The starting design is a nanobody of 121 residues, modelled against a largely helical surface of a Panacea domain-containing protein from uncultured Dubiosella sp.

Target: MYHAEDIAIYIVNYCNKKRMDITNLKLQKLLYFIQGGFFIMFDEPCFQEDIQCWQYGPVVASVYSSFRKYGSGPIPEIKTIEEYDFNTQEFINKDWDFSFKVGSHETVINVILEDLAKLSAYELVDITHRQHPWKDNYEPYHRNVIPNEEMRSFFRRKLDE

Starting nanobody: QVQLVESGGGLVQAGGSLRLSCAASGFTLFFSNTYWYRQAPGKEREWVAAIRKIDGATRYADSVKGRFTISRDNAKNTVYLQMNSLKPEDTAVYYCNVENLFTSFPEYDYWGQGTQVTVSA

Here is the predicted structure of the unmutated complex.
Amino acid sequence: MYHAEDIAIYIVNYCNKKRMDITNLKLQKLLYFIQGGFFIMFDEPCFQEDIQCWQYGPVVASVYSSFRKYGSGPIPEIKTIEEYDFNTQEFINKDWDFSFKVGSHETVINVILEDLAKLSAYELVDITHRQHPWKDNYEPYHRNVIPNEEMRSFFRRKLDE
Amino acid sequence: QVQLVESGGGLVQAGGSLRLSCAASGFTLFFSNTYWYRQAPGKEREWVAAIRKIDGATRYADSVKGRFTISRDNAKNTVYLQMNSLKPEDTAVYYCNVENLFTSFPEYDYWGQGTQVTVSA
Repeated sequence: MYHAEDIAIYIVNYCNKKRMDITNLKLQKLLYFIQGGFFIMFDEPCFQEDIQCWQYGPVVASVYSSFRKYGSGPIPEIKTIEEYDFNTQEFINKDWDFSFKVGSHETVINVILEDLAKLSAYELVDITHRQHPWKDNYEPYHRNVIPNEEMRSFFRRKLDE
Repeated sequence: QVQLVESGGGLVQAGGSLRLSCAASGFTLFFSNTYWYRQAPGKEREWVAAIRKIDGATRYADSVKGRFTISRDNAKNTVYLQMNSLKPEDTAVYYCNVENLFTSFPEYDYWGQGTQVTVSA
């Protein structure tokens, strides 16, 4: 299981390499579909962070916060991360050092991104609004967690459809 | 940009064979159900064959069972329809239709523009 921020950086860098626009809104939708894809292919979540039900679809709150500085604009390639160094008691820039634990995890993510990353953020939002995991958990002025079991059940049911 | 391009249609004599191709670009067929439909002049569009996302399980309309074979080449991102023992009744425009698992609503389906198959007596 991965940290959602590492998967987010992977998505951002994938999109930049492919010259596809990536914004914070679109990033959140792609994280949601990757989580769904892991339930389909591996019967387990990709990342442990909760997915919340916001007005414009599913969101991983910690990732949203990490990319807030880009507003609604494009996110550039991310090569470094900011980390607190307990020895110097300072924030330092460190190279992003990430690898998938299993090659099939990367393969599945790449296929999902090939399928969905060309859609606009608003097309992806529209799709999520019409699916039960968001519909069943959305409540105005709240940020309800979408339970993993609801996502698992919904996405695995699509295997038989 | 997403495209589905059908090819392989043409004129063939009864009893002959054709292989149709549906080549996808801009998305993968692995997470997609792929369908062949056909429409003869003055008739409603009818389903012909399907290949299921991921595992590639196949299904056929009764009118083509044993004569048509659907297959998928994931490396080429292409679905094929091998049509054997063709009959004049198989004359139609053949359409490829793709339903992605993540975007499974009709307006997000992809359709090809069709390829004509004409079977002469």

Numbering is sequential along each chain and follows no antibody scheme. The binder's CDR1 lies over target Met41 and the helix bearing Val111 and Asp115, while CDR2 reaches the target's C-terminus. CDR3 sets Phe102 among hydrophobic target residues and continues across target Ile127 and Arg130. All structures and binding outcomes here are computed, not measured. Each step mutates the best design so far, called the parent.

## Step 1: Asp55→Ser

Binder Asp55, in CDR2, has no lasting contact with the target. Serine comes out level with the parent in the prediction and is not kept. It makes no steady contact either, so the charge here seems to matter little.

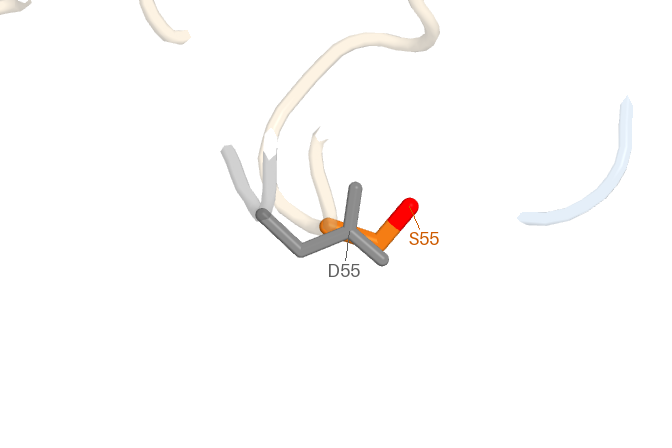
Asp55→Ser, with the old side chain gray and the new one orange; target residues, blue in close-ups, are too distant to appear. The close-ups each come from a single predicted structure, whose polar contacts are dashed; the text goes by what most predictions agree on, which may be fewer bonds.

## Step 2: Phe102→Tyr/Tyr110→Phe

Both positions are in CDR3. Phe102 nestles among target Phe33, Gly37, Ile40, Ile112, Leu116 and Phe155, its backbone hydrogen-bonded to Gln131, while binder Tyr110 has no steady partner. The pair comes out far behind in the prediction.

The pose shifts, and Tyr102 lies against target Leu116 and Asp115, hydrogen-bonding to the latter. Phe110 remains unengaged. The hydrophobic pocket probably accommodates a hydroxyl poorly, though neither mutation is tested alone.

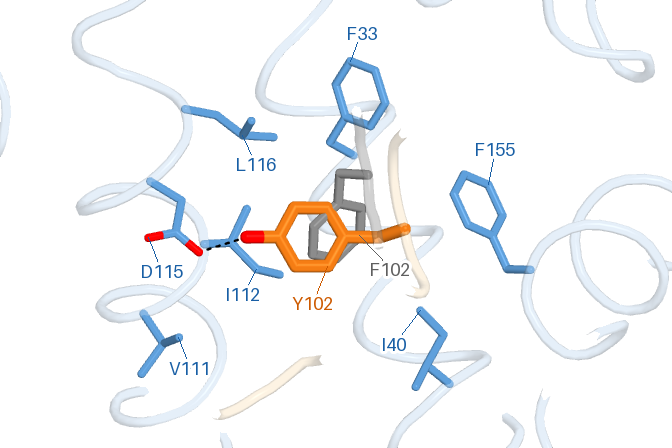
Phe102→Tyr with target residues including Phe33, Asp115, Leu116 and Phe155.

## Step 3: Ile54→Leu

Ile54 in CDR2 only grazes target Ile40, Met41 and Leu159. The prediction puts leucine about even with the parent, which stays. Leu54 settles against target Leu159, apparently too modest a gain to matter.

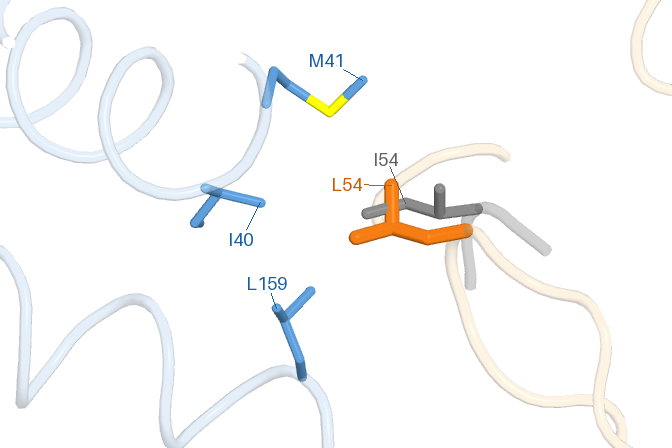
Ile54→Leu beside target Ile40, Met41 and Leu159.

## Step 4: Thr28→Val

Thr28 in CDR1 rests on target Val111 and Glu114 and hydrogen-bonds to Asp115 through both backbone and side chain. Valine comes out ahead in the prediction and is carried forward.

Similar in shape, it keeps the packing and the backbone bond but has a methyl in place of the hydroxyl. A nonpolar group beside target Val111 may be worth more than the lost hydrogen bond.

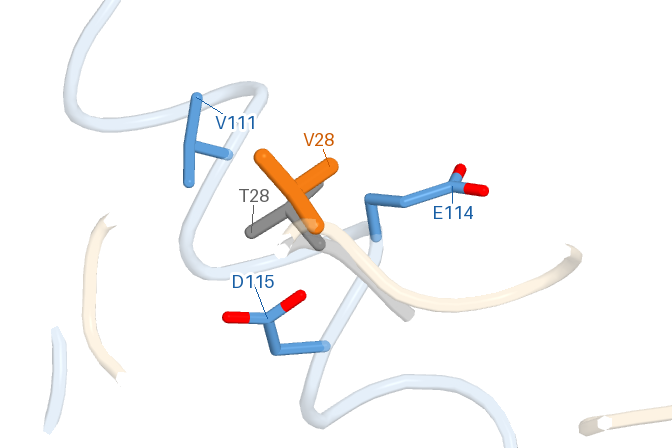
Thr28→Val with target Val111, Glu114 and Asp115.

## Step 5: Phe105→Leu

In CDR3, Phe105 lies against target Ile127 and Arg130. With leucine, the design falls far behind in the prediction.

Leu105 touches the same pair, but contacts change elsewhere. Binder Phe27 and Val28 lose their packing, while binder Phe30 and Tyr108 pick up target Val111 and Leu119, respectively. The smaller side chain may alter how this parent seats.

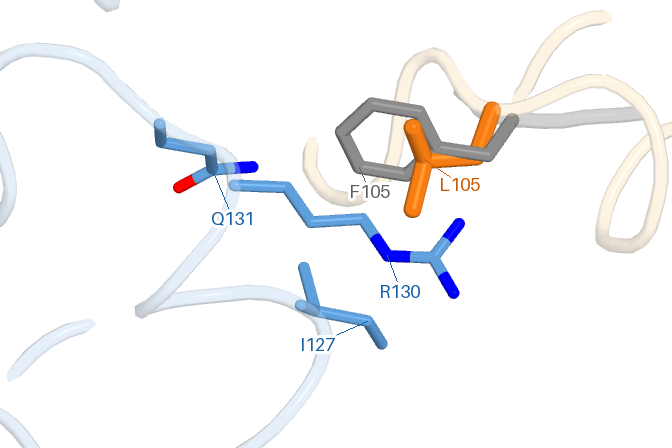
Phe105→Leu with target Ile127, Arg130 and Gln131.

## Step 6: Val28→Ile/Phe105→Lys

Binder Val28 contacts target Val111, Glu114 and Asp115, and binder Phe105 covers target Ile127 and Arg130. This variant comes out far behind in the prediction.

The nanobody docks differently, with Ile28 on target Ile40, Met41 and Ile112, and Lys105 without a steady partner. Lysine could be repelled by target Arg130, but the bulkier isoleucine may also contribute.

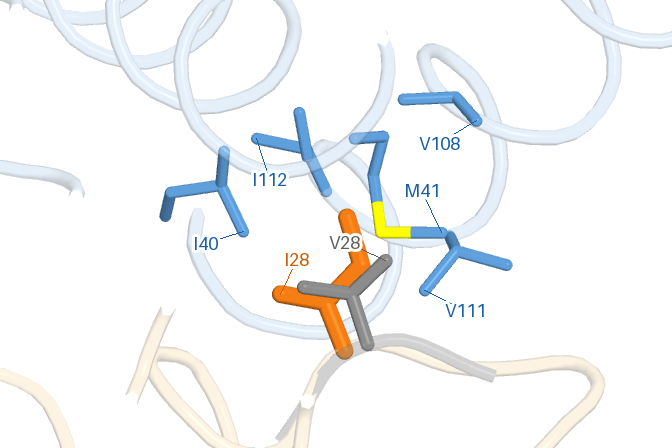
Val28→Ile near target Ile40, Met41 and Ile112, with the old binder overlaid on the new pose.

## Step 7: Lys53→Arg/Phe105→His

Lys53 in CDR2 hydrogen-bonds to the backbone of target Lys158 and Glu161 and leans on Leu159. Binder Phe105 sits on target Ile127 and Arg130. The prediction leaves the double mutant far behind. No reliable binding arrangement emerges, so contacts cannot show which mutation is responsible.

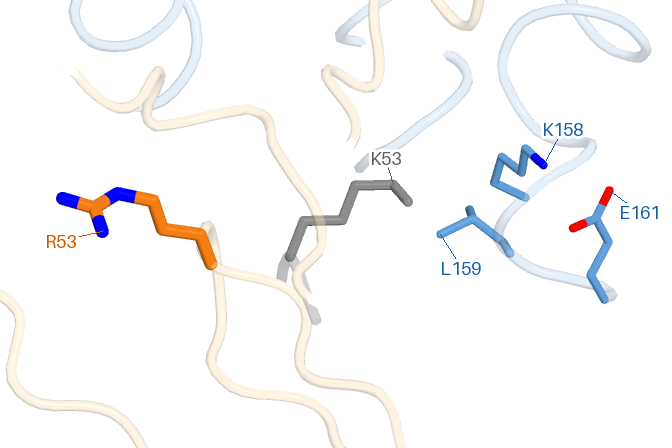
Lys53→Arg with target Lys158, Leu159 and Glu161.

## Step 8: Asp109→Asn

Asp109 in CDR3 makes no persistent target contact. Asparagine comes out ahead in the prediction and joins Val28 in the parent.

Asn109 has no steady partner either, so contacts do not explain the gain. Removing a negative charge might help against a site containing acidic Asp115, Glu123 and Asp126.

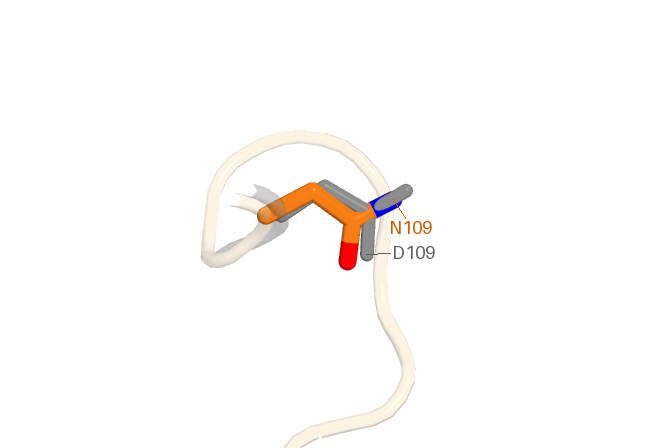
Asp109→Asn, with no target residue near enough to draw.

## Step 9: Gly26→Lys

The backbone of Gly26, in CDR1, hydrogen-bonds to target Lys118. Lysine lands far behind in the prediction.

Lys26 forms a salt bridge with target Glu114, but the backbone bond disappears, along with the packing of binder Phe27 and Val28. Glycine's flexibility may permit a loop shape that is worth more than the new charge pair.

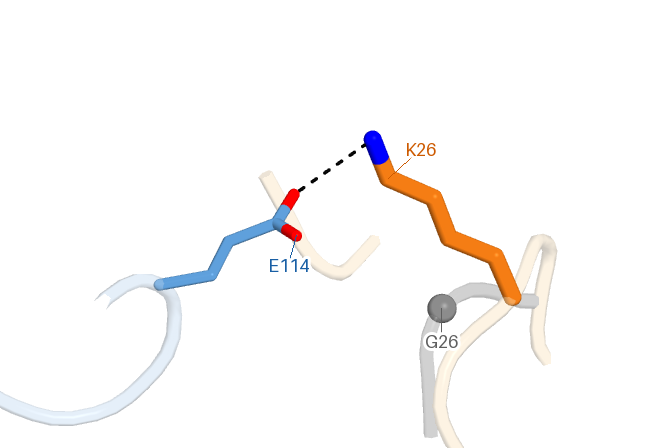
Gly26→Lys and target Glu114, with the old binder overlaid on the new pose.

## Step 10: Ile54→Leu

This mutation returns in a parent carrying Val28 and Asn109, where Ile54 still just brushes target Ile40, Met41 and Leu159. The predicted result is roughly a tie, and isoleucine stays. Leu54 again meets target Leu159 without evident benefit.

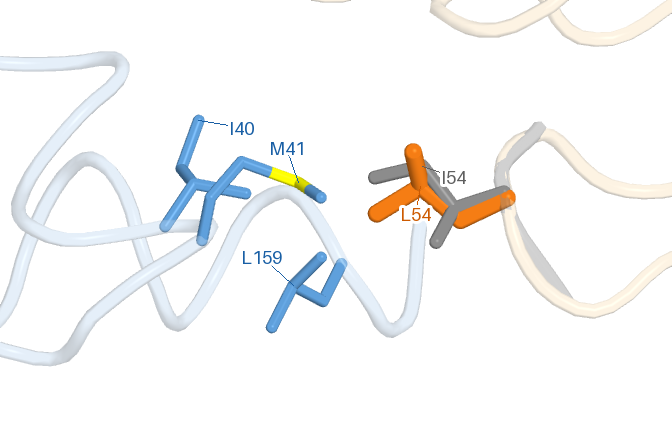
Ile54→Leu near target Ile40, Met41 and Leu159.

## Step 11: Phe105→Leu

Binder Phe105, on target Ile127 and Arg130, now becomes leucine with Asn109 present. It comes out far behind in the prediction.

Leu105 holds only target Arg130. Binder Lys53 loses target Leu159 and Glu161, and binder Leu101 loses target Lys158. As in step 5, the effect seems to spread beyond the mutated position.

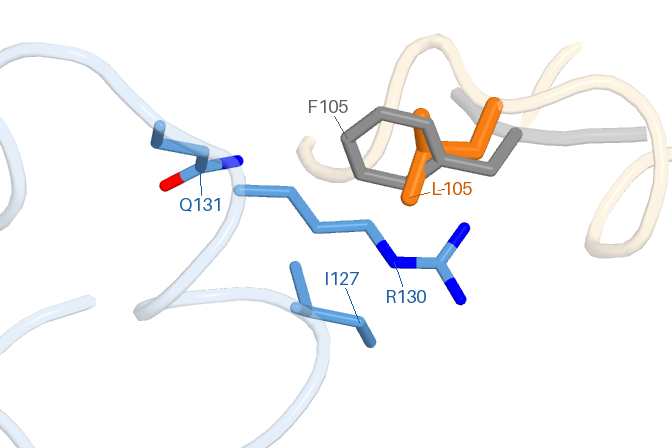
Phe105→Leu beside target Ile127, Arg130 and Gln131.

## Step 12: Phe27→His/Thr103→Leu

Phe27 in CDR1 rests against target Asp115, and Thr103 in CDR3 against target Ile127. Together the mutations put the design far behind in the prediction.

Leu103 retains its partner, but His27 has none. The pose shifts, with CDR1 giving up contacts at Gly26 and Val28 and gaining others at Leu29, Phe30 and Phe31. Either the more polar ring or the larger leucine could be the cause.

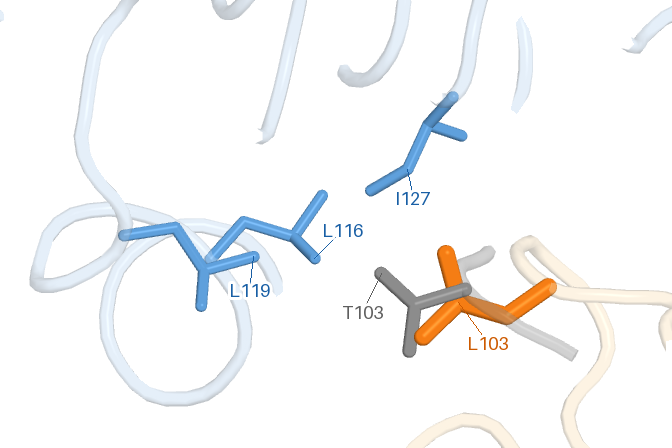
Thr103→Leu with target Leu116, Leu119 and Ile127.

## Step 13: Asn33→His

Asn33 in CDR1 hydrogen-bonds to the backbone of Glu161, the target's last residue. Histidine comes out behind in the prediction. The bond survives, so contacts offer no explanation, although the ring may be awkwardly large here.

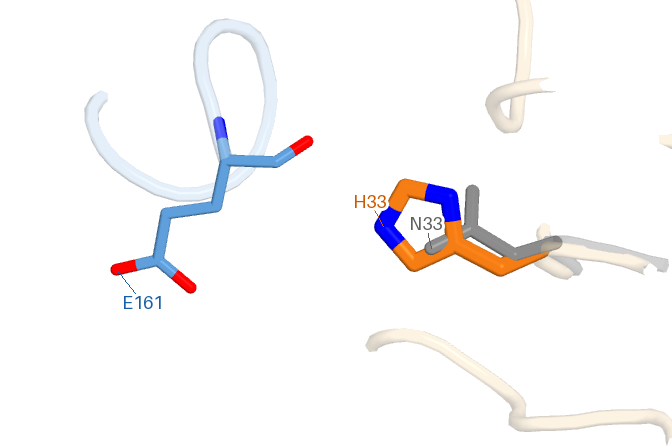
Asn33→His beside target Glu161.

## Step 14: Phe102→His

Binder Phe102 fills the pocket that includes target Phe33, Ile112 and Phe155. In the prediction, histidine trails far behind.

The binder adopts another pose, where His102 makes only a backbone hydrogen bond to target Arg157. This single mutation suggests that a flat ring is not enough and that the pocket needs a hydrophobic one.

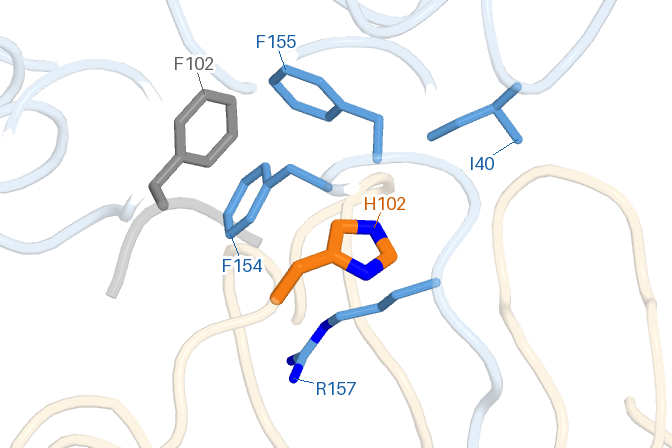
Phe102→His with target Ile40, Phe154, Phe155 and Arg157, the old binder overlaid on the new pose.

## Step 15: Asn33→Ser/Phe105→Leu

Binder Asn33 bonds to the backbone of target Glu161, while binder Phe105 lies on target Ile127 and Arg130. The combination comes out ahead in the prediction, and both mutations enter the parent.

Ser33 has no steady contact, and Leu105 keeps both partners. Only Ser33 separates this variant from that of step 11, so serine helps when Leu105 is present. Releasing the target's C-terminus may let the binder settle around the smaller leucine. Serine alongside Phe105 is untested.

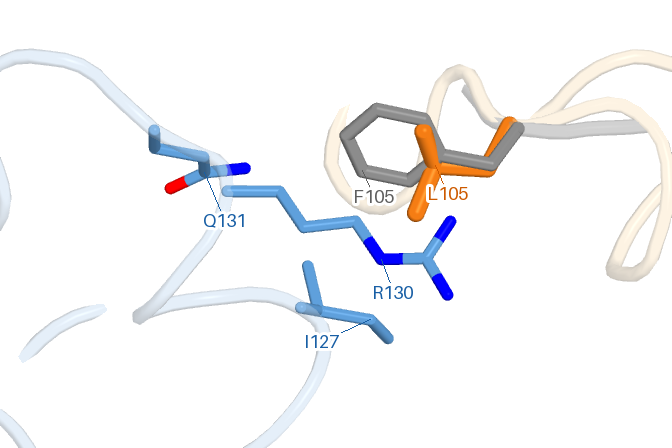
Phe105→Leu near target Ile127, Arg130 and Gln131.

## Step 16: Val28→Lys

Binder Val28 touches target Val111 and Glu114, with a backbone bond to Asp115. Lysine comes out about level in the prediction, so valine remains. Lys28 preserves these contacts, its hydrocarbon stem probably standing in for valine.

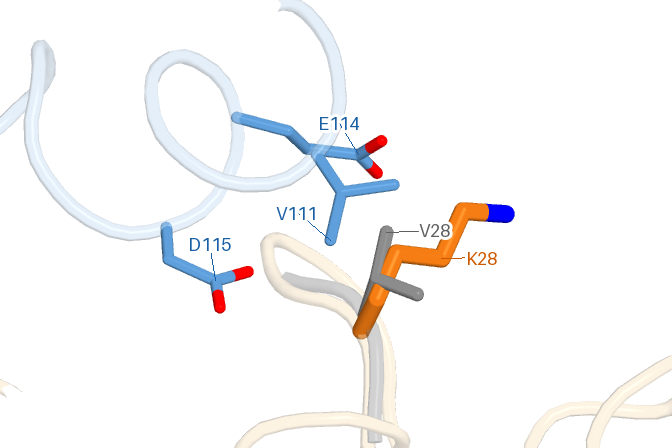
Val28→Lys with target Val111, Glu114 and Asp115.

## Step 17: Val28→Asn/Phe102→Ser

Binder Val28 lies on target Val111 and Glu114, and binder Phe102 occupies the hydrophobic pocket. These polar replacements come out far behind in the prediction, and the binder cannot be placed reliably. An emptied pocket would fit step 14, but the two effects are not separated.

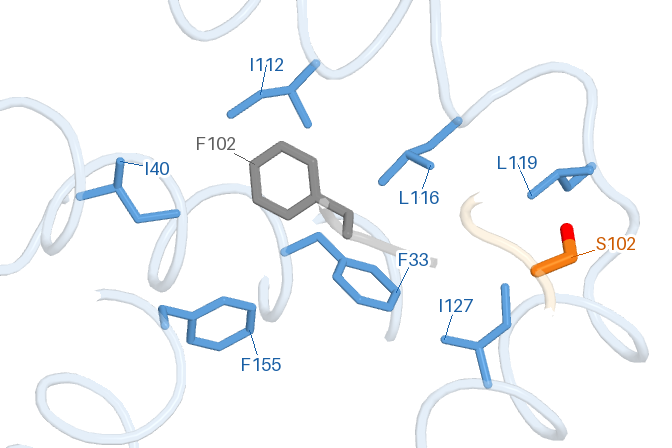
Phe102→Ser, overlaid on the parent's pose, with target residues including Phe33, Ile112, Leu116 and Phe155.

## The resulting design

The best design is that of step 15, carrying Thr28→Val/Asn33→Ser/Phe105→Leu/Asp109→Asn. It comes out far ahead of the start in the prediction, with a confidently modelled interface.

Final nanobody: QVQLVESGGGLVQAGGSLRLSCAASGFVLFFSSTYWYRQAPGKEREWVAAIRKIDGATRYADSVKGRFTISRDNAKNTVYLQMNSLKPEDTAVYYCNVENLFTSLPEYNYWGQGTQVTVSA

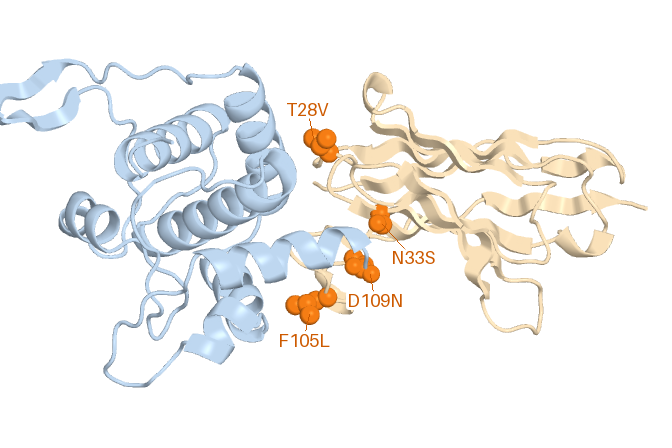
The final complex, with the target pale blue, the binder pale orange and the mutated side chains as orange spheres.

The predictions favor a binder anchored by Phe102 in the target's hydrophobic pocket. In CDR1 they favor glycine at 26 and a side chain at 28 that offers hydrocarbon to target Val111, with binder Phe30 and Phe31 covering target Met41. Around this core, binder Lys53, Asn100, Ser104 and Tyr108 supply hydrogen bonds, and Glu107 pairs with target Arg130, though none is tested alone. Neutral asparagine is preferred to aspartate at binder position 109.

Binder position 105 is best kept hydrophobic against target Ile127 and Arg130, as phenylalanine or as leucine accompanied by Ser33. The changes to avoid, by these predictions, are polar groups at 102, lysine at 26, histidine at 33 and leucine at 105 while Asn33 remains.